Recognition of the ATP synthase epsilon chain by a helical minibinder

The starting design was a 73-residue minibinder that laid two helices, joined by a proline-rich loop, against the strands of the ATP synthase epsilon chain from Actinomycetes. All structures here were computed, and every statement about binding is a prediction from the modelled interface, not a measurement.

Target sequence: MPIRVAIVSPEQEVWSGDADMVVARTTDGDLGVLPGHVPLLGLLAPGGTVRVKTGGREISASVDGGFISVTHQGVSILAETAKLT

Starting binder: MTKEEYKKERRRLEKIVKKLNKIFKGKLEIKLGPPPPFPPSEEDELWKEYYELQTPINEAINEFVKKVYKNER

Folding the sequences together gives this model.
Amino acid sequence: MPIRVAIVSPEQEVWSGDADMVVARTTDGDLGVLPGHVPLLGLLAPGGTVRVKTGGREISASVDGGFISVTHQGVSILAETAKLT
Amino acid sequence: MTKEEYKKERRRLEKIVKKLNKIFKGKLEIKLGPPPPFPPSEEDELWKEYYELQTPINEAINEFVKKVYKNER
């Protein structure tokens, strides 16, 4: 079962789709999310990246400001700035 | 949703998340890798408390994300 992911910023939905894994740098350390991860909330580290592994490929986004929300329905990354890299 | 509405609500939610995480700083270890066994043993009370506090916050976040990219846009 893949993870539903959305990366959003004030300008746009930067990326959304299904993923096998999401890795985000939080202020408390790196967070790896696999399907079935327990719900949690994390603060995104300044200048960190979010990596999304999907369908045998990986996308990455540079994020600054904001937080990551992990639920059973999926992962949402709400950033102040975000750009695919 | 307008850029200004997004920024205002994200900052509001971020403050709440920051507050929550400050309460549990140093008490729960959130690490890279698979989730901890569920429910945990001796840490059950701390994880249960965290789970109960974050659930409505996470639900509010999910509803907010739906508004950002729903038919209203």
């Amino acid at each position: 079962m893949p993870i539903r992911v959305a990366i959003v910023s004030p300008e746009q939905e930067v990326w959304s789709g299904d993923a096998d894994m999401v890795v985000a740098r939080t202020t408390d350390g790196d967070l790896g999310v696999l399907p079935g991860h327990v719900p949690l909330l994390g603060l995104l580290a300044p200048g960190g990246t979010v990596r999304v592994k999907t369908g045998g490929r990986e996308i990455s986004a540079s994020v600054d400001g904001g937080f990551i929300s992990v639920t059973h329905q999926g992962v949402s990354i709400l950033a102040e700035t975000a750009k695919l890299t | 949703m307008t850029k200004e509405e997004y920024k205002k609500e994200r900052r509001r939610l971020e403050k709440i998340v920051k507050k929550l995480n400050k309460i549990f700083k140093g008490k729960l270890e959130i690490k890279l890798g698979p989730p901890p066994p569920f429910p945990p043993s001796e840490e059950d009370e701390l994880w249960k408390e965290y789970y109960e506090l974050q659930t409505p916050i996470n639900e509010a976040i999910n509803e907010f994300v739906k508004k950002v990219y729903k038919n209203e846009r």

The first helix ran from target Pro10 past Glu80 and Phe67 to Leu41. The second returned from target Pro39 over Leu41, Ser69 and Leu78 to Glu13. Each variant below carried substitutions in the working design, meaning the best binder predicted so far.

The first variant combined p.Arg10Phe and p.Tyr69Leu. The arginine had lain against target Leu78 and Ala79 and paired with Glu80, while the tyrosine touched target Glu13. Computed binding went up, and both substitutions were kept. The phenylalanine gave up the salt bridge but reached target Gly66 and Phe67, and the leucine stayed on Glu13. Covering more nonpolar surface probably outweighed the lost charge pair.

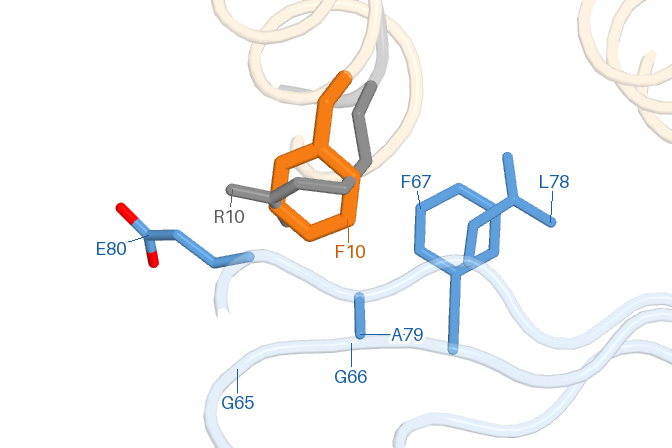
Binder p.Arg10Phe near target Phe67, Leu78 and Glu80, with the old side chain gray, the new one orange and target residues blue. These views use one predicted model apiece and draw its polar contacts as dashes; the discussion ignores those that don't recur across predictions.

In the second helix, p.Asn62Ser and p.Phe64Pro replaced an asparagine grazing target Ser69, Thr71 and Ser76 and a ring resting on target Leu78. The variant scored far below the working design and had no reliable placement. Proline lacks a backbone amide hydrogen and may have disrupted the helix.

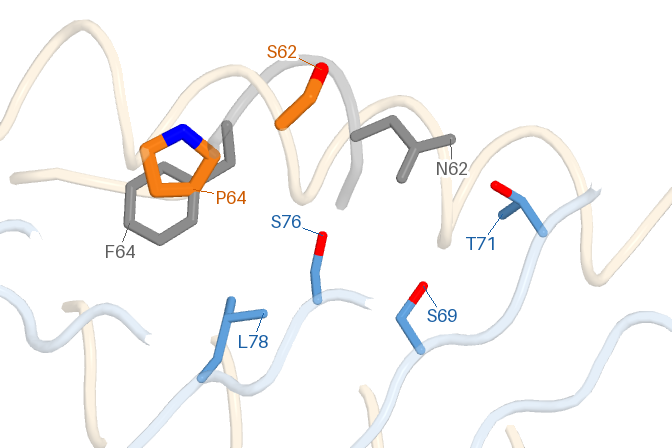
Binder p.Asn62Ser and p.Phe64Pro beside target Ser69, Thr71, Ser76 and Leu78.

Next came p.Lys3Phe, p.Tyr50Met and p.Gln54Arg. The lysine had paired with target Glu11, the tyrosine had hydrogen-bonded to the backbone of target Leu41, and the glutamine had skimmed target Pro39 to Leu41. Computed binding was about level, and the working design stood. None of the new residues held a steady contact, but the binder shifted, bringing its Arg12 and Ile16 to target Leu41, perhaps in compensation.

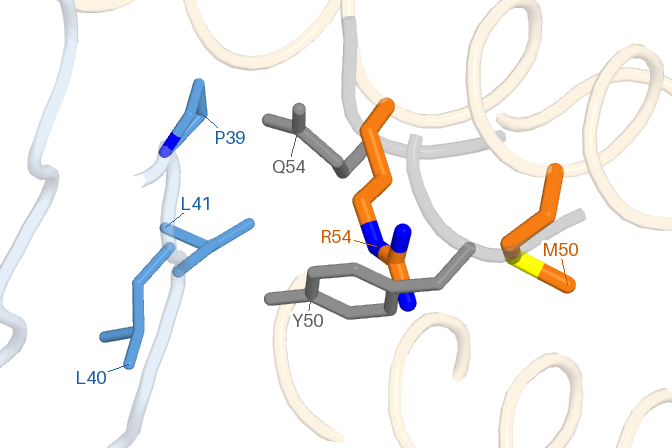
Binder p.Tyr50Met and p.Gln54Arg beside target Pro39, Leu40 and Leu41.

The pair p.Ile16Leu and p.Ile61Ala changed one isoleucine with no lasting contact and another lying against target Leu41, Phe67, Ser69 and Leu78. The modelled interface improved, and this became the working design. The alanine touched only target Phe67, yet binder Leu20 reached target Leu41, and binder Asn58 and Asn62 gained hydrogen bonds. A smaller side chain may have let its neighbours settle closer.

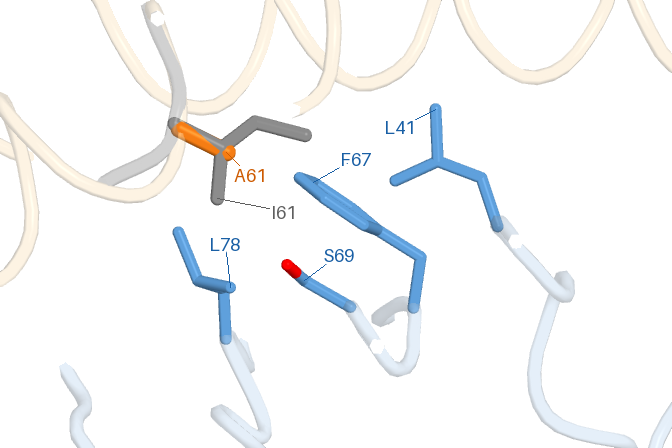
Binder p.Ile61Ala among target Leu41, Phe67, Ser69 and Leu78.

Substitutions p.Lys7Arg, p.Phe38Glu and p.Asn62Gln altered residues that had, respectively, rested on target Pro10, brushed Val38 and Pro39, and hydrogen-bonded to Thr71 and Gln73. The modelled interaction hardly changed, and none was kept. The arginine stayed on target Pro10, the glutamate had no steady partner, and the glutamine bonded to target Ser69 and Ser76, apparently an even exchange.

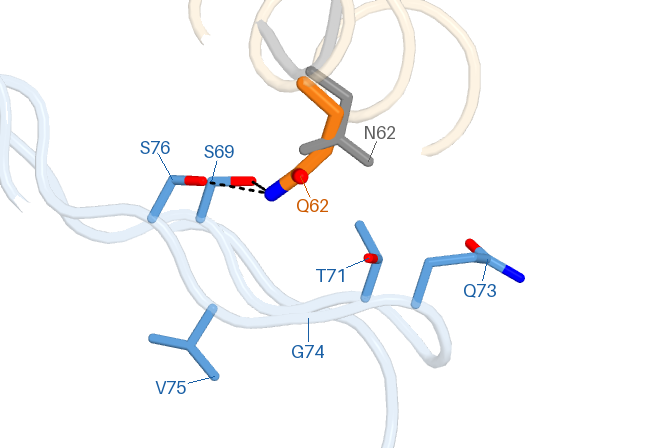
Binder p.Asn62Gln near target Ser69, Thr71, Gln73 and Ser76.

With p.Phe10Leu and p.Leu32Phe, the changes fell on the ring covering target Phe67 and Leu78 and a loop leucine touching target Gly32. The variant scored about the same and was set aside. Binder Leu10 retained the ring's contacts except target Ala79, and binder Phe32 met target Leu31. Nonpolar bulk may therefore matter more than aromaticity at binder position 10.

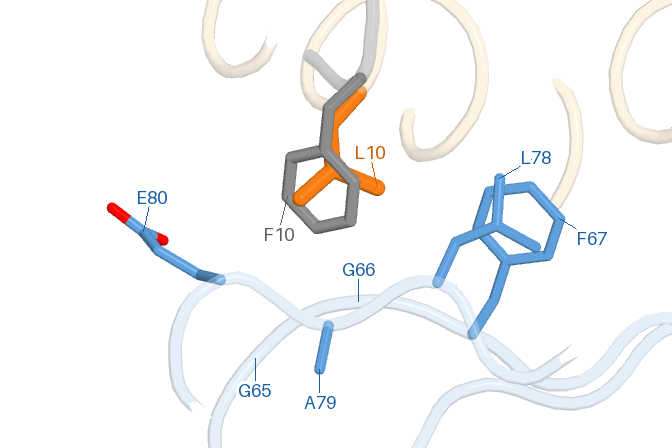
Binder p.Phe10Leu beside target Phe67, Leu78, Ala79 and Glu80.

Another variant carried p.Pro34Val, p.Pro35Leu and p.Tyr50Gly. The loop prolines had lain by target Leu34 and Gly36, and the tyrosine against target Leu40 and Leu41. Computed binding went down. No replacement engaged the target steadily, and binder Asn21 and Asn58 lost bonds to its backbone. A looser loop and the missing ring could both have contributed.

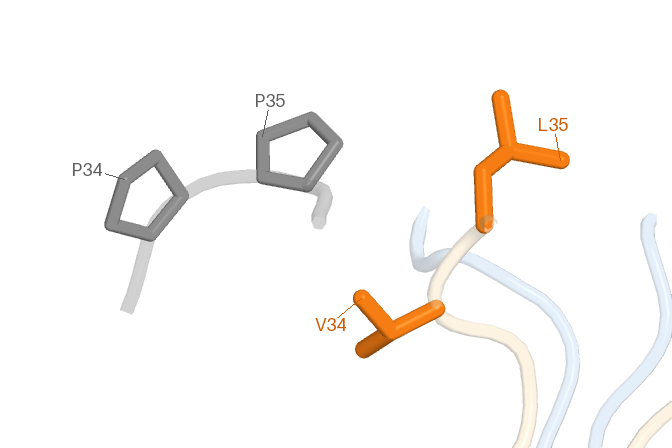
Binder p.Pro35Leu and p.Pro34Val, with the old binder laid onto the new pose and no target residue near enough to draw.

The set p.Ile30Ala, p.Asn62Gln and p.Leu69Tyr changed residues that had, in turn, grazed target Leu31, bonded to Thr71 and Gln73, and touched Val8 and Glu13. It was a poorer predicted binder. The tyrosine added bonds to the backbone of target Ser9 and Gln12, and the glutamine switched partners as before, but the alanine held no contact and binder Val68 left target Val8. Added hydrogen bonds seemingly did not repay the lost packing.

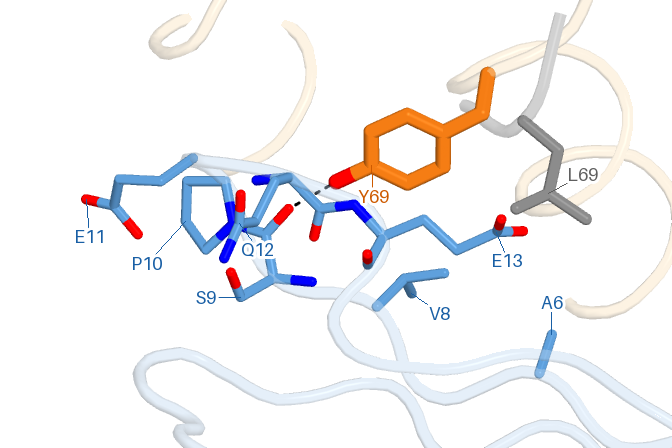
Binder p.Leu69Tyr near target Val8, Ser9, Gln12 and Glu13.

Near the binder's ends, p.Lys3Leu and p.Asn71Leu replaced the lysine paired with target Glu11 and an asparagine with no regular partner. The modelled interaction got weaker. Binder Leu3 still touched target Pro10 but formed no salt bridge, and binder Tyr6 slipped off target Val8. The lost charge is an uncertain explanation, since an earlier variant had shed it without a net cost.

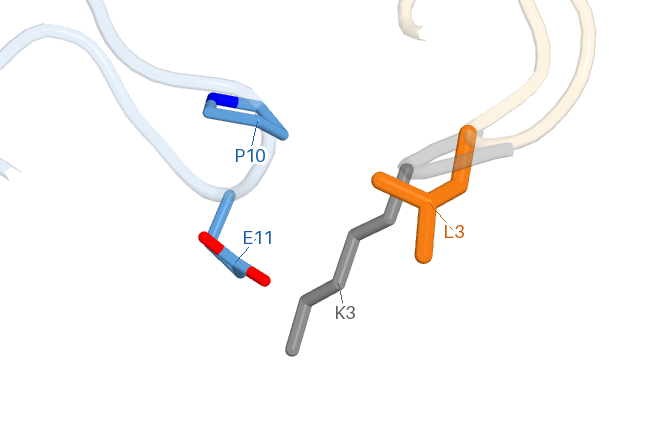
Binder p.Lys3Leu beside target Pro10 and Glu11.

Then p.Phe10Arg and p.Asn62Pro removed the ring on target Phe67 and Leu78 and the amide bonded to target Thr71 and Gln73. Computed binding went down sharply, leaving no dependable pose. Arginine had been accommodated in the starting design, so suspicion fell mainly on the proline within the helix.

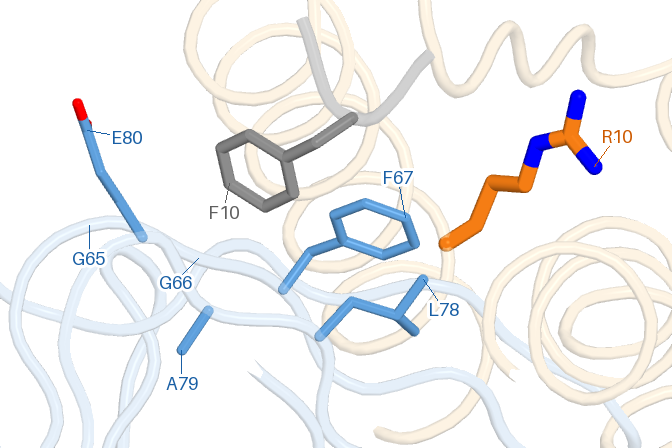
Binder p.Phe10Arg, laid onto the earlier pose, near target Phe67, Leu78 and Glu80.

Two rings that shared target Leu78 were exchanged in p.Phe10Asn and p.Phe64Glu. The modelled interface deteriorated greatly, and the binder could not be placed with confidence. Polar groups are costly to strip of water and probably suited this nonpolar patch badly.

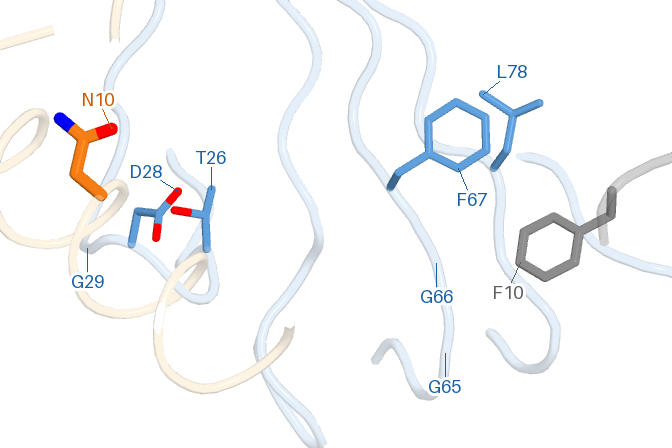
Binder p.Phe10Asn, laid onto the earlier pose, near target Gly66, Phe67 and Leu78.

The same p.Phe10Asn was also combined with p.Val17Ile and p.Gln54Tyr. The ring and the valine had shared target Phe67, the valine also touched target Leu41 and Leu43, and the glutamine met target Pro39. This was a much poorer predicted binder, with no trustworthy pose. The recurrence cast suspicion on binder Asn10 without isolating it.

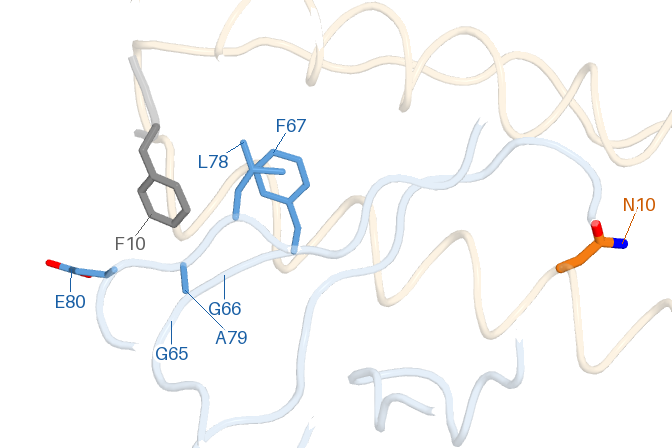
Binder p.Phe10Asn, laid onto the earlier pose, beside target Phe67, Leu78, Ala79 and Glu80.

In p.Pro34Ile and p.Asn58Ile, the proline had only brushed target Leu34, whereas the asparagine had bonded to target Ser69 and the backbone of Leu40 and Val70. The variant scored below the working design. Binder Ile34 held no contact, while binder Ile58 lay against target Pro39, Leu41 and Thr71. Its hydrocarbon side chain could not replace the amide's hydrogen bonds, a likely source of the loss.

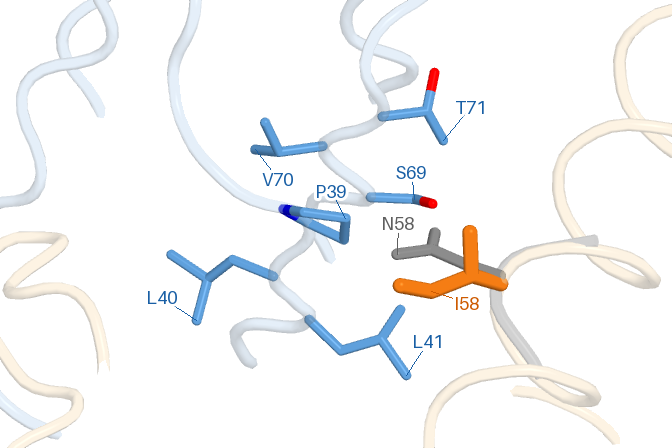
Binder p.Asn58Ile among target Leu40, Leu41, Ser69, Val70 and Thr71.

Substitutions p.Glu14Lys, p.Pro34Leu and p.Glu72Ser replaced a glutamate on target Phe67, the proline skimming target Leu34, and a glutamate without steady contact. The modelled interaction got stronger, and all three entered the working design. The lysine paired with target Glu80 and bonded to the Gly65 backbone, the serine bonded to the backbone of target Glu13, and the leucine found no partner. Removing acids near target glutamates plausibly helped, even though binder Lys3 lost its salt bridge.

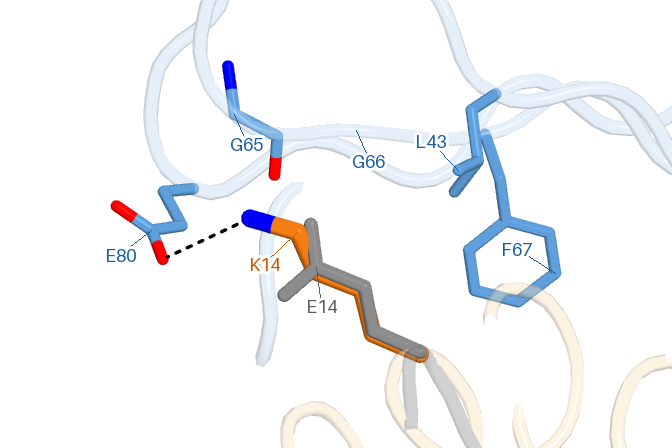
Binder p.Glu14Lys near target Gly65, Phe67 and Glu80.

Along the second helix, p.Gln54Tyr and p.Val65Leu enlarged a glutamine lightly touching target Pro39 to Leu41 and a valine on target Val8 and Leu78. Computed binding fell steeply. The leucine kept the same partners, and the tyrosine settled on that stretch and bonded to the backbone of target Val70. However, binder Tyr6, Lys7 and Lys14 lost contacts, suggesting that the added bulk unsettled the first helix.

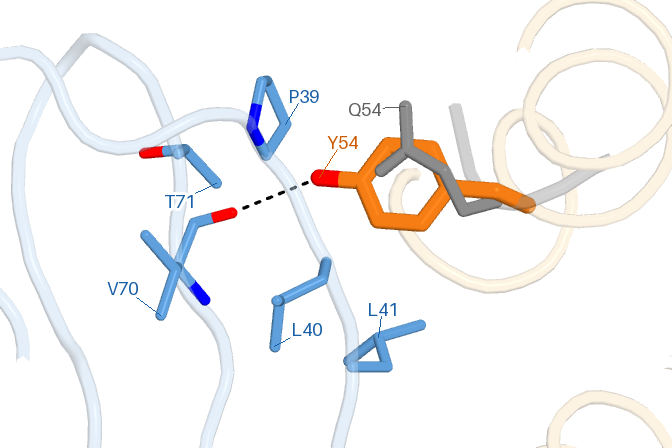
Binder p.Gln54Tyr beside target Pro39, Leu40, Leu41 and Val70.

Both residues changed by p.Leu13Lys and p.Ala61Glu had rested on target Phe67. The variant scored far below the working design and yielded no credible arrangement. Burying charges against the aromatic ring was the probable difficulty.

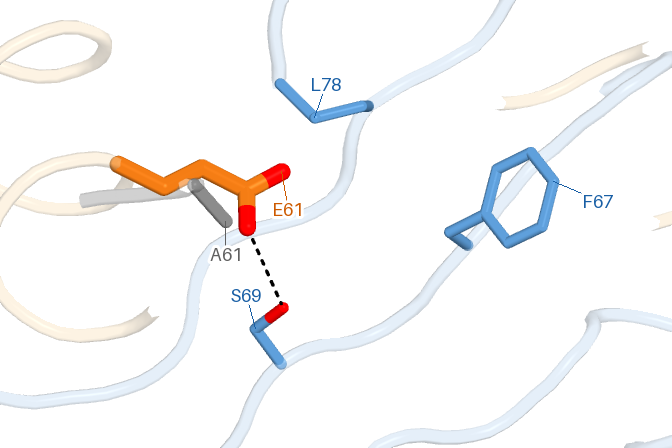
Binder p.Ala61Glu near target Phe67, Ser69 and Leu78.

The pair p.Lys14Arg and p.Gln54Phe altered the lysine linking target Gly65 and Glu80 and the glutamine skirting target Pro39 to Leu41. The modelled interface deteriorated. The arginine preserved the lysine's links and the ring covered that stretch, but binder Asn58 lost its bond to target Leu40 and binder Trp47 left target Val38. Crowding by the ring would fit the other aromatic variants at binder position 54, though none was tested alone.

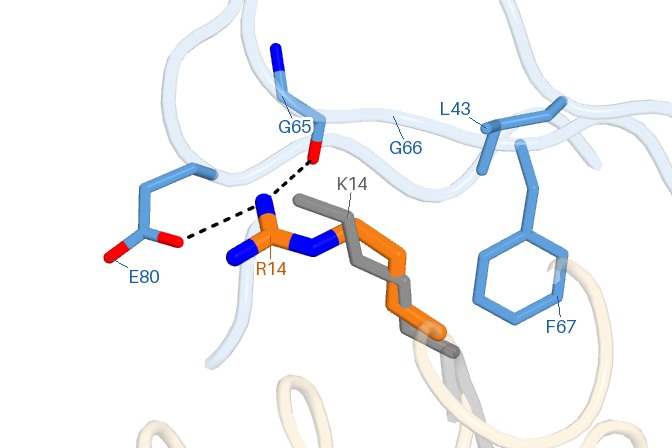
Binder p.Lys14Arg near target Leu43, Gly65, Phe67 and Glu80.

The best design overall carried p.Arg10Phe, p.Glu14Lys, p.Ile16Leu, p.Pro34Leu, p.Ile61Ala, p.Tyr69Leu and p.Glu72Ser. It was a far better predicted binder than the start, with a confidently modelled interface.

Final binder: MTKEEYKKEFRRLKKLVKKLNKIFKGKLEIKLGLPPPFPPSEEDELWKEYYELQTPINEAANEFVKKVLKNSR

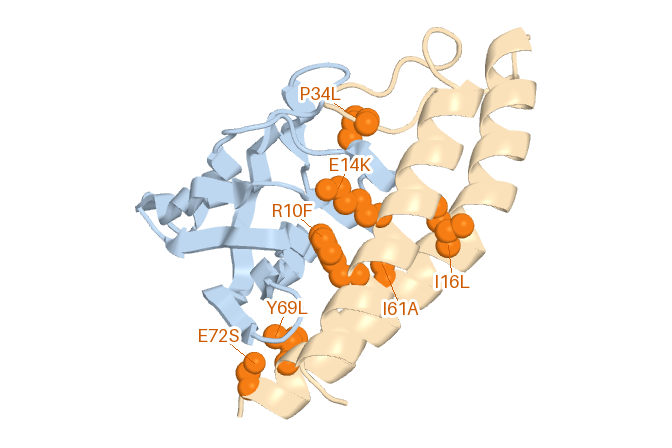
The final complex, with the target pale blue, the binder pale orange and side chains that differ from the start as orange spheres.

The predictions favored a nonpolar cover over target Leu41, Phe67 and Leu78, made from binder Phe10 (or leucine), Leu13, Val17, Leu20, Ile57, Phe64, Val65 and a small Ala61. Around it they favored well-placed polar groups: binder Asn21 and Tyr50 on the backbone of target Leu41, Asn58 on target Leu40, Ser69 and Val70, and an amide at binder position 62. By target Glu80 and Glu13, they leaned toward binder Lys14 and Ser72 over acids. They disfavored proline within the second helix, polar or charged replacements in the nonpolar cover, loss of the binder Asn58 amide, and aromatic rings at binder position 54. Because substitutions always came in groups, each of these preferences remains an inference.